An antibody Fv against a MoaD/ThiS family protein

A phenylalanine in a loop, within reach of both antibody chains, was the most distinctive residue of this site on a MoaD/ThiS family protein from Sphingomonas chungangi. Nothing was measured: every structure and effect on binding described here came from a prediction model.

Target: MKSIPWNDMAVLLVEAPGGREIAAEGTLRQMVNRIAARPPSEWHRFAISLPDRRVAPFAYENDDVVVLVDAIRRGADQPR

Starting Fv, heavy (HC) and light (LC) chains: VH: EVQLVESGGGLVQPGKSLKLSCEASGFTFSSKDMHWVRQAPGRGLESVAYISNKSYSIKYADAVKGRFTVSRDNAKNLLFLQMNILKSEDTAMYYCARLSVTSGYWGQGTMVTVSS VL: DIQMTQSPSSLPASLGDRVTINCQASQDLLKFLNWYQQKPGKAPKLLIYYADFLEDGVPSRFSGSGSGRDSSFTISSLESEDIGSYYCQQSFNRLVTFGPGTKLEIK

Modelled complex:
């Protein structure tokens, strides 16, 4: 991933028996921190939507989620 | 260029089995979720199956659950649909598709006709 | 399961008309909605993604709008090459679903 928009508004989605559900909303940083608090075996259940963006990326799926969690754990999300 | 080429369609009798294949090229197949979508003659589009890039998530339409199995071979860039216990209502053009929130790539389809 | 409906099911229109097709979902989709065009004998072609973004190479007379449960698709000035069927598609769930389609015809 190139530039990660940590401060953009984001919606956290989670896989549930009846389909995807909206789990939370906030900044991308906040959504990634919520995923990181879960066991790694559960991360594939999550996706992130960035509904206010007018340029890519618009969503993070699958392996994107792992990359984001790895980035936040290395401190790549630190305030400018 | 993204290319998806389906094969394995044909005429089969009800109750029989058929396996469809889709060969992908022009993109990193192992990083993309894949779909099977069908269209009965003169009808609309109907999603059949979904498989995530690493096969951790697999979903089926209710009409095919327990009869159809989607799988993929990421080393060979192949997507498969095993269709068992075929019914006349399964008669359709079957499309291999790479669908996401920002993309939609489709093959030309392979025709499956289930008739006695 | 997300159920999708479209209106109208058939749309006769004249060249140069402004054409609007509506799509309704059984639940909030956020902006996870795409629009496809399908010409007879061809695979579907993506026109609009993420509710209102135009796919590269698609003419600017096509547009999408809306979010949540209600979305619309507009052709600002109908051209003869626009004849075909149009489908909305939710991309909110991993298993996508399509609207029943709208057949656009020149009258």
């Amino acid at each position: 991933m190139k530039s990660i928009p940590w401060n953009d508004m984001a919606v956290l989605l989670v896989e549930a028996p009846g389909g995807r559900e909206i789990a939370a909303e906030g900044t991308l940083r906040q959504m990634v921190n919520r995923i990181a608090a879960r066991p790694p075996s559960e991360w594939h259940r999550f996706a992130i939507s960035l509904p206010d963006r007018r340029v890519a990326p618009f969503a993070y799926e699958n392996d994107d989620v792992v990359v984001l969690v790895d980035a936040i754990r290395r401190g790549a999300d630190q305030p400018r | 260029e993204v290319q998806l080429v389906e094969s394995g369609g044909g005429l089969v009798q009800p109750g029989k089995s058929l396996k469809l294949s889709c060969e992908a090229s022009g993109f990193t197949f192992s990083s993309k979720d894949m779909h099977w979508v069908r269209q009965a003659p003169g009808r609309g589009l109907e999603s059949v199956a979904y498989i995530s890039n690493k096969s951790y998530s697999i979903k089926y339409a209710d009409a095919v659950k327990g009869r159809f199995t989607v799988s993929r071979d990421n080393a060979k860039n192949l997507l498969f649909l095993q269709m068992n216990i075929l019914k006349s209502e399964d008669t359709a053009m079957y499309y291999c598709a790479r669908l996401s929130v920002t993309s939609g790539y489709w093959g030309q389809g392979t025709m499956v006709t289930v008739s006695s | 399961d997300i159920q999708m409906t479209q209106s109208p099911s058939s749309l006769p229109a004249s060249l140069g008309d402004r054409v609007t097709i509506n799509c309704q979902a059984s639940q909030d989709l956020l902006k996870f909605l795409n629009w496809y065009q399908q010409k007879p004998g061809k695979a579907p072609k993506l026109l609009i993604y993420y509710a209102d973004f135009l796919e590269d190479g698609v003419p600017s007379r096509f547009s999408g709008s809306g979010s949540g449960r209600d979305s619309s698709f507009t052709i600002s000035s109908l051209e003869s090459e626009d004849i075909g069927s149009y489908y909305c598609q939710q991309s909110f769930n991993r298993l996508v679903t399509f609207g029943p389609g709208t057949k656009l015809e020149i009258k």

Numbering runs sequentially along each chain, not by an antibody scheme. The target offered that loop residue, Phe58, a hydrophobic strand patch of Val11, Leu13 and Ile22, and polar groups including Glu15, Arg20, Arg54, Asn62 and Asp63. The starting design was the initial running best, and each mutant was made from, and compared with, the running best of the moment.

LC Phe92→Asp, in CDR-L3, was predicted to impair binding severely. The phenylalanine had rested on target Leu13, Arg20 and Ile22, with a backbone hydrogen bond to Arg20. The mutant could not be placed reliably, probably because a small charged group suited this greasy surface poorly.

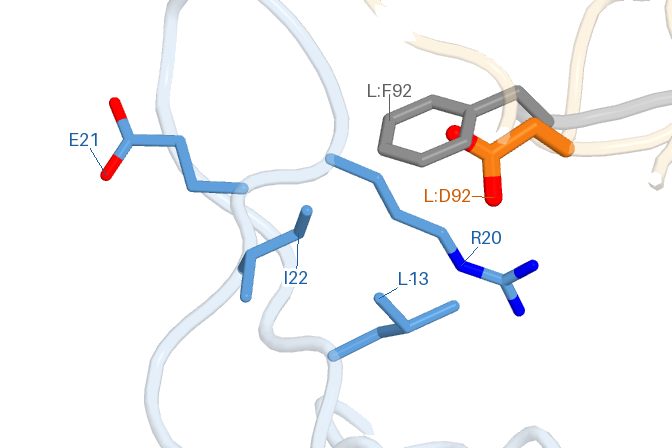
LC Phe92→Asp overlaid on the earlier pose near target Leu13, Arg20 and Ile22, with the old side chain gray, the new one orange and target residues blue. Only one of the repeated predictions is pictured each time, with dashes for its possible hydrogen bonds; a bond that most other predictions lack is treated as absent in the text.

With LC Arg94→Tyr, in the same loop, predicted affinity decreased. The arginine had formed a salt bridge with target Glu15 and hydrogen bonds to Asn62 and the His44 backbone. Tyrosine merely lay against Glu15 and Arg20, suggesting that packing could not replace these polar bonds.

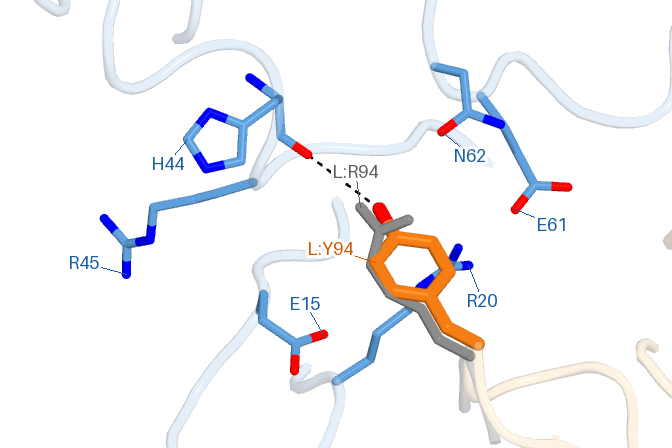
LC Arg94→Tyr with target Glu15, Arg20, His44 and Asn62.

HC Lys54→Ser, in CDR-H2, left computed binding about level. The salt bridge to target Asp63 disappeared, as did the bond from LC Arg94 to target Asn62. HC Tyr56 gained contacts with target His44 and Asn62, perhaps compensating.

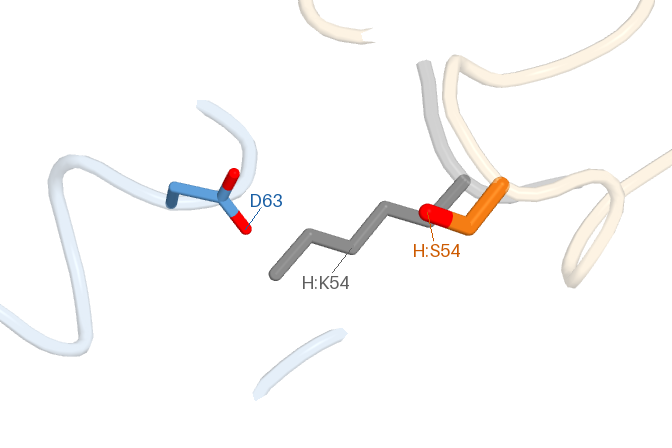
HC Lys54→Ser with target Asp63.

Predicted affinity increased with LC Phe32→Lys in CDR-L1 plus LC Asp52→Glu in CDR-L2, and this mutant became the running best. Glutamate preserved the salt bridge to target Arg54, and LC Asp1 gained a backbone hydrogen bond with target Gly18. Yet position 32 traded packing on target Leu13 and Ser49 for a like charge near Arg20, and LC Tyr50 lost its hydrogen bonds to target Ser49 and Phe58. The contacts did not readily explain the gain, and neither mutation could be credited alone.

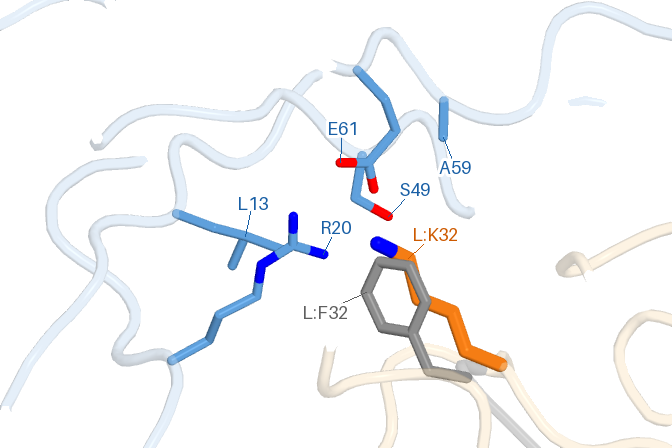
LC Phe32→Lys with target Leu13, Arg20 and Ser49.

Combining HC Tyr56→Trp in CDR-H2 with LC Leu30→Ser in CDR-L1 sent computed binding sharply down, and no dependable complex emerged. The tyrosine had only grazed target His44, while the leucine had covered target Val11. Added bulk, lost hydrophobic contact or both could have been responsible.

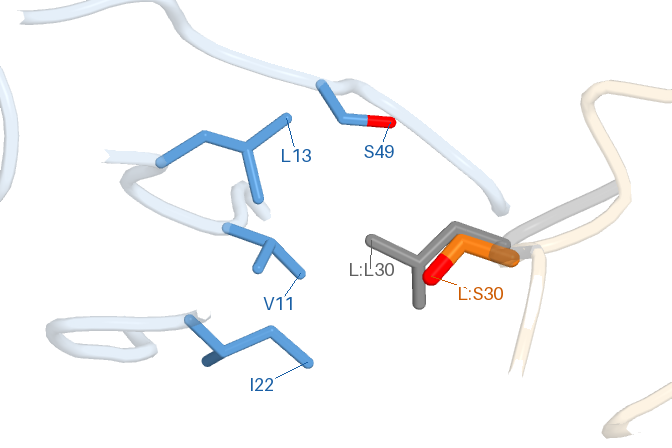
LC Leu30→Ser overlaid on the earlier pose near target Val11, Leu13 and Ile22.

HC Tyr56→Arg made little difference to predicted affinity. Arginine brushed target His44 as tyrosine had, so this position seemed peripheral.

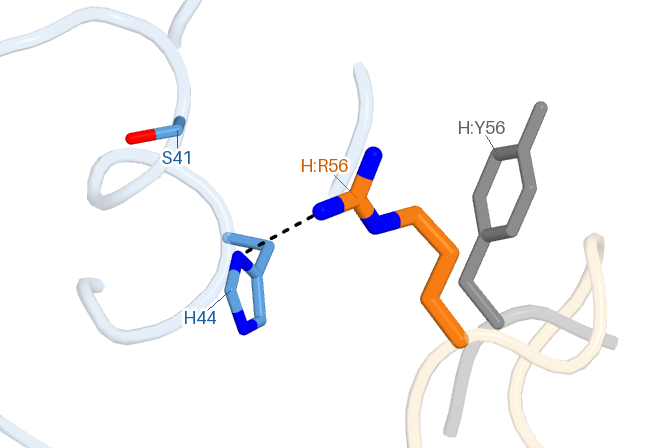
HC Tyr56→Arg with target Ser41 and His44.

LC Tyr50→Val, in CDR-L2, was predicted to improve binding and was carried forward in the running best. Tyrosine had packed against target Phe58 and hydrogen-bonded to the backbone of target Leu50. Valine kept only the packing. A compact hydrophobic group may have fitted beside the ring well enough to outweigh the lost bond.

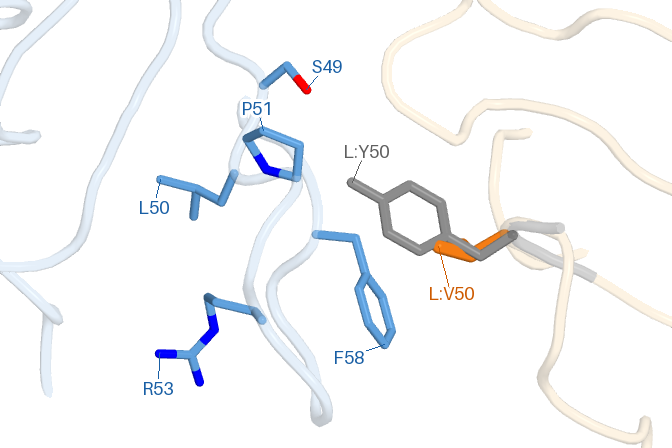
LC Tyr50→Val with target Ser49, Leu50, Pro51 and Phe58.

Computed binding fell steeply for HC Val101→Tyr in CDR-H3 together with LC Lys31→Ser in CDR-L1. Valine had scarcely reached target Ala59, whereas tyrosine packed on Phe58 and Ala59 and bonded to the Ala59 backbone. Serine removed a like charge near target Arg54 and just touched Pro51. These apparently helpful changes left the loss unexplained.

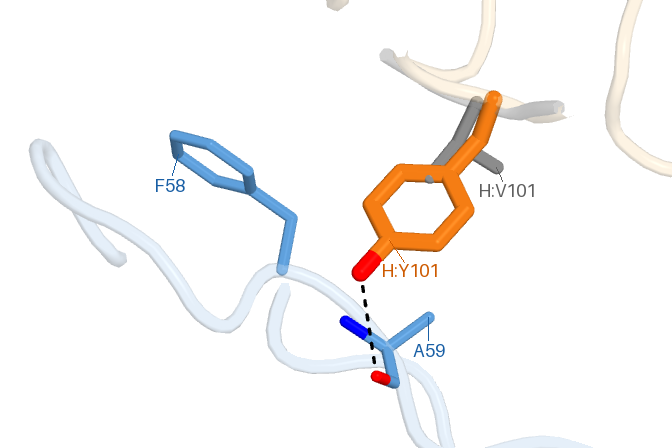
HC Val101→Tyr with target Phe58 and Ala59.

LC Glu52→Asn with LC Phe53→His, both in CDR-L2, left predicted affinity essentially unchanged. Asparagine gave up the salt bridge to target Arg54, but histidine retained the ring packing on Arg54 and Phe58. LC Lys31 also no longer sat close to that arginine, which may have offset the lost bridge.

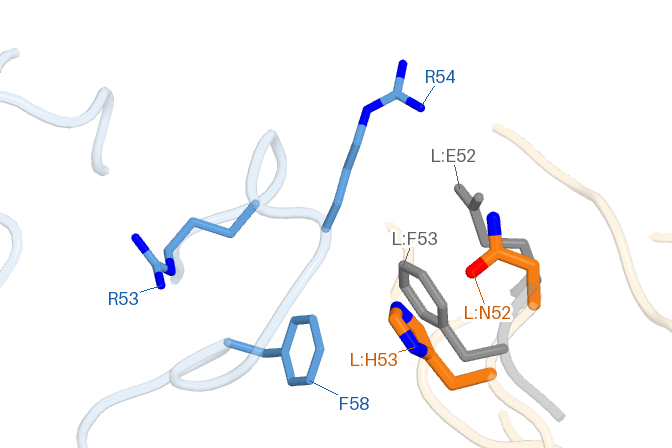
LC Glu52→Asn and LC Phe53→His with target Arg53, Arg54 and Phe58.

HC Asp33→Glu in CDR-H1, paired with LC Phe53→Met, was predicted to impair binding. The longer acid lost the hydrogen bond to target Asn62 and approached the like charge of target Glu61. Methionine held on to target Phe58 but not Arg54, where a flat ring may fit better. Either change could have been costly.

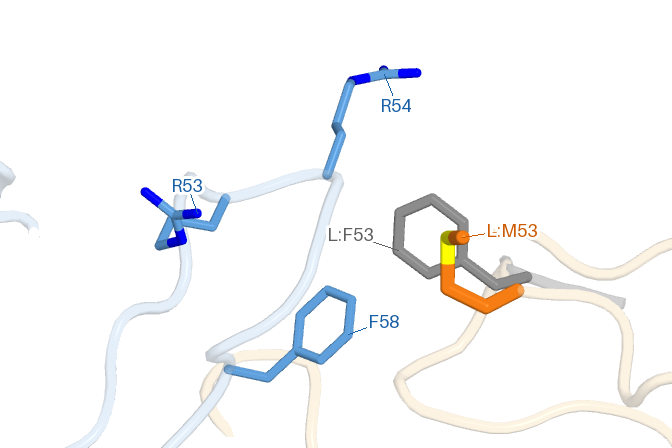
LC Phe53→Met with target Arg53, Arg54 and Phe58.

For HC Asp33→Ser plus LC Val50→Ile, computed binding went down. Serine still hydrogen-bonded to target Asn62 and isoleucine still met target Phe58, so the contacts offered no clear cause.

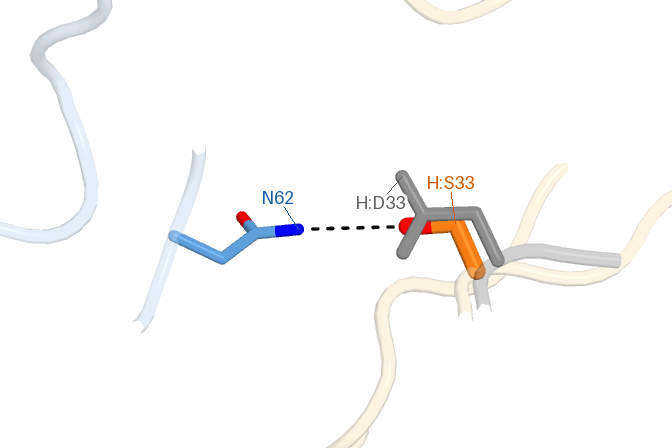
HC Asp33→Ser with target Asn62.

LC Lys31→Leu produced a large decrease in predicted affinity. Lysine's only notable interaction had been a seemingly repulsive approach to target Arg54, yet without it the Fv found no convincing position. The contacts did not reveal why, but the result suggested that losing this lysine had also hurt the earlier mutant with serine here.

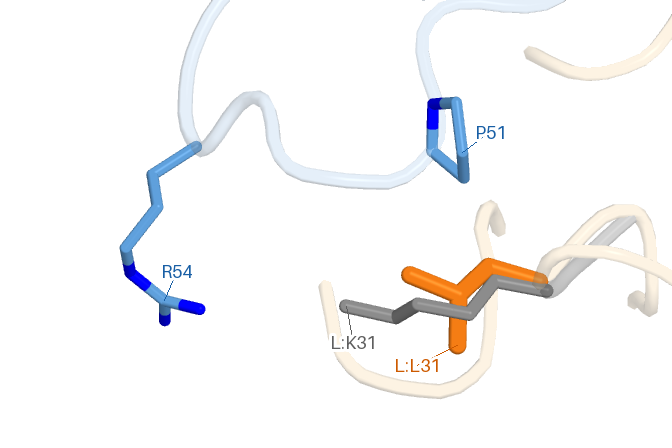
LC Lys31→Leu overlaid on the earlier pose near target Pro51 and Arg54.

Computed binding hardly moved with HC Tyr50→Thr, in CDR-H2. A glancing touch on target Asn62 vanished, along with the bond from LC Arg94 to the backbone of target His44. Neither appeared essential.

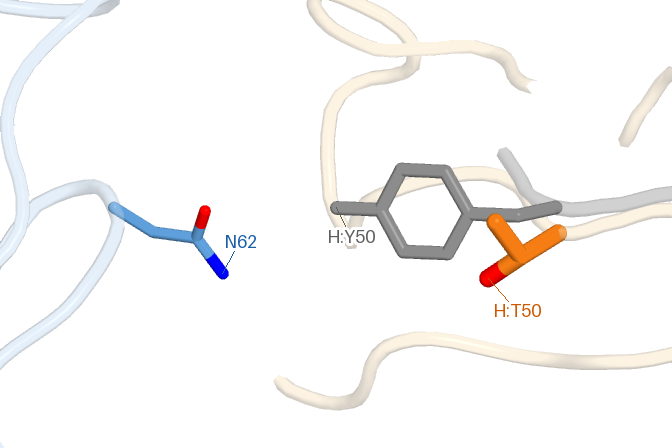
HC Tyr50→Thr with target Asn62.

Predicted affinity decreased when LC Val50→Tyr was joined with LC Glu52→Asn. Tyrosine recovered its hydrogen bond to the backbone of target Leu50, while asparagine again dropped the bridge to target Arg54. The earlier direct comparison with valine made tyrosine a likely contributor.

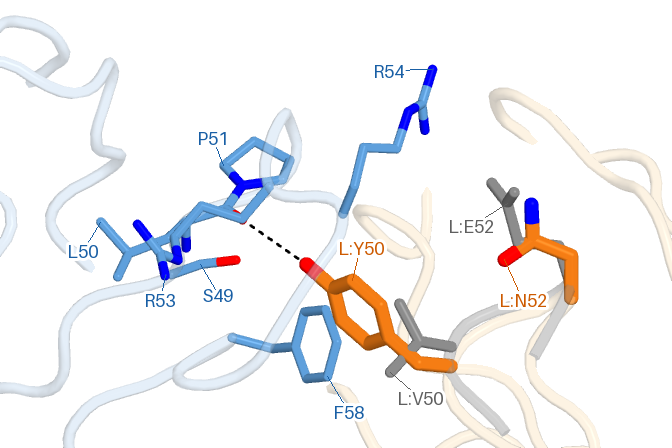
LC Val50→Tyr and LC Glu52→Asn with target Leu50, Arg54 and Phe58.

HC Asp33→Glu alongside LC Asn93→Asp, in CDR-L3, lowered computed binding. Both positions kept their hydrogen bonds, to target Asn62 and the Arg20 backbone respectively. The glutamate again lay near target Glu61, making repulsion a plausible but unisolated cause.

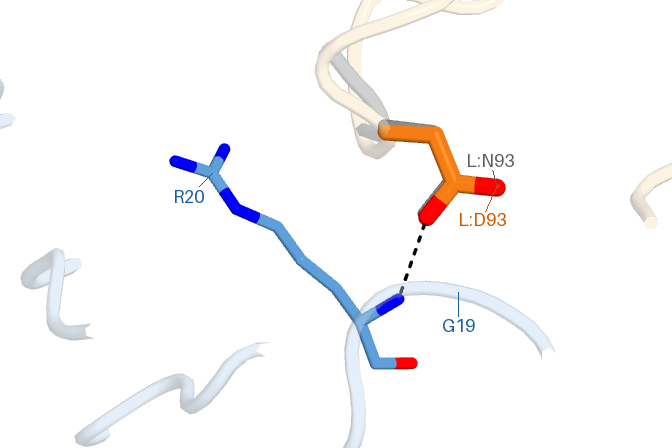
LC Asn93→Asp with target Gly19 and Arg20.

LC Val50→Tyr with LC Arg94→Leu was predicted to impair binding greatly. Tyrosine regained its bond to target Leu50 and packed on Pro51 and Phe58. Leucine rested on target Glu15 and Arg20 but could make none of arginine's polar bonds. Both positions had already fared worse without valine or arginine, so both mutations probably contributed.

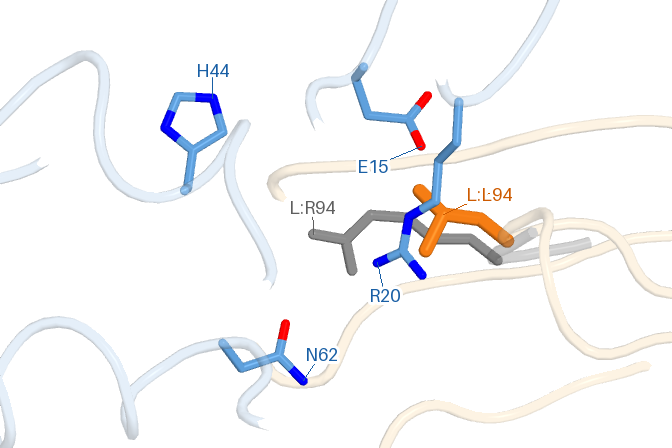
LC Arg94→Leu with target Glu15, Arg20, His44 and Asn62.

Under LC Asn93→Phe, predicted affinity decreased. The hydrogen bond to the backbone of target Arg20 gave way to packing on Gly19 and Arg20. LC Phe92 also lost its packing on that arginine, and HC Asn53 its packing on target Asn62, so the ring may have unsettled other contacts.

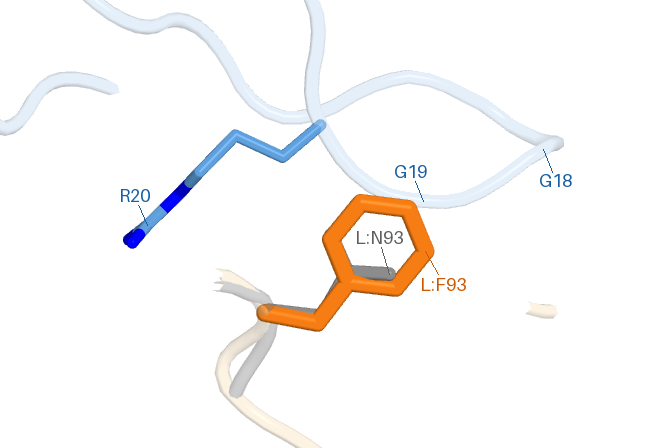
LC Asn93→Phe with target Gly18, Gly19 and Arg20.

HC Lys54→Thr plus HC Val101→Gly had no clear effect on computed binding. The salt bridge to target Asp63 and the faint contact with Ala59 were lost, while HC Tyr56 again settled on target His44. As with serine at position 54, the bridge seemed dispensable.

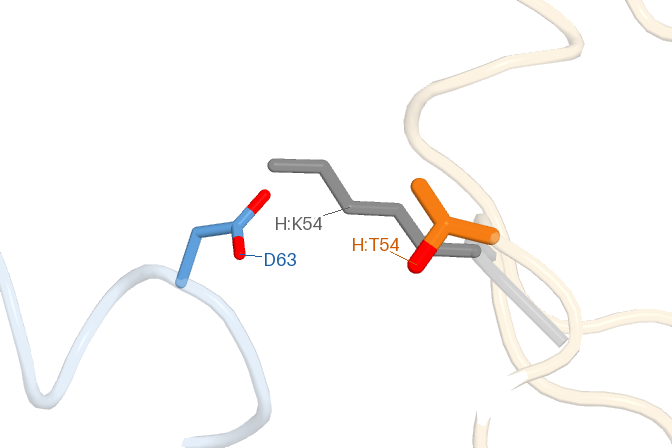
HC Lys54→Thr with target Asp63.

The best design overall carried LC Phe32→Lys, LC Tyr50→Val and LC Asp52→Glu. Its interface was modelled with confidence, and its predicted affinity was far above that of the starting design.

Final Fv: VH: EVQLVESGGGLVQPGKSLKLSCEASGFTFSSKDMHWVRQAPGRGLESVAYISNKSYSIKYADAVKGRFTVSRDNAKNLLFLQMNILKSEDTAMYYCARLSVTSGYWGQGTMVTVSS VL: DIQMTQSPSSLPASLGDRVTINCQASQDLLKKLNWYQQKPGKAPKLLIYVAEFLEDGVPSRFSGSGSGRDSSFTISSLESEDIGSYYCQQSFNRLVTFGPGTKLEIK

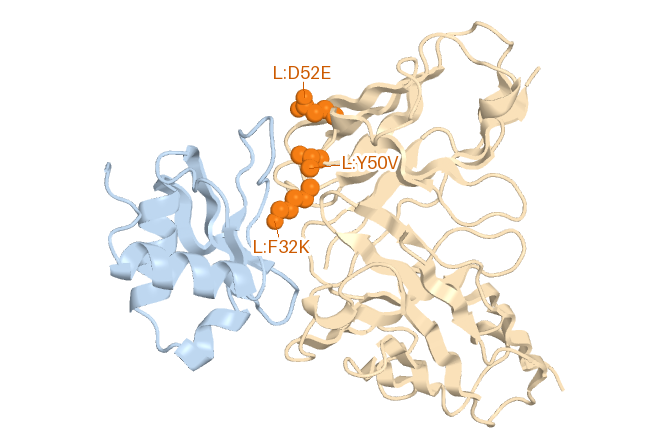
The final complex, with the target pale blue, the binder pale orange and side chains differing from the start as orange spheres.

For this target, the predictions favored an interface carried largely by the light chain. They favored hydrophobic Phe92 over an acid against target Leu13 and Arg20, asparagine over phenylalanine at LC 93 for the bond to the Arg20 backbone, and arginine at LC 94 to pair with target Glu15. Beside target Phe58 they preferred a compact valine at LC 50 and, less certainly, a ring at LC 53. LC Lys31 was worth keeping despite its like-charged neighbor, and LC Lys32 with Glu52 was supported only as a pair.

Evidence for LC Leu30 on target Val11 and HC Asp33 at target Asn62 came only from combined mutations, while HC 50, 54 and 56 each tolerated a substitution. The predictions argued against charging the hydrophobic contact at LC 92, trading the polar bonds of CDR-L3 for packing, removing LC Lys31 and, tentatively, extending an acid toward target Glu61.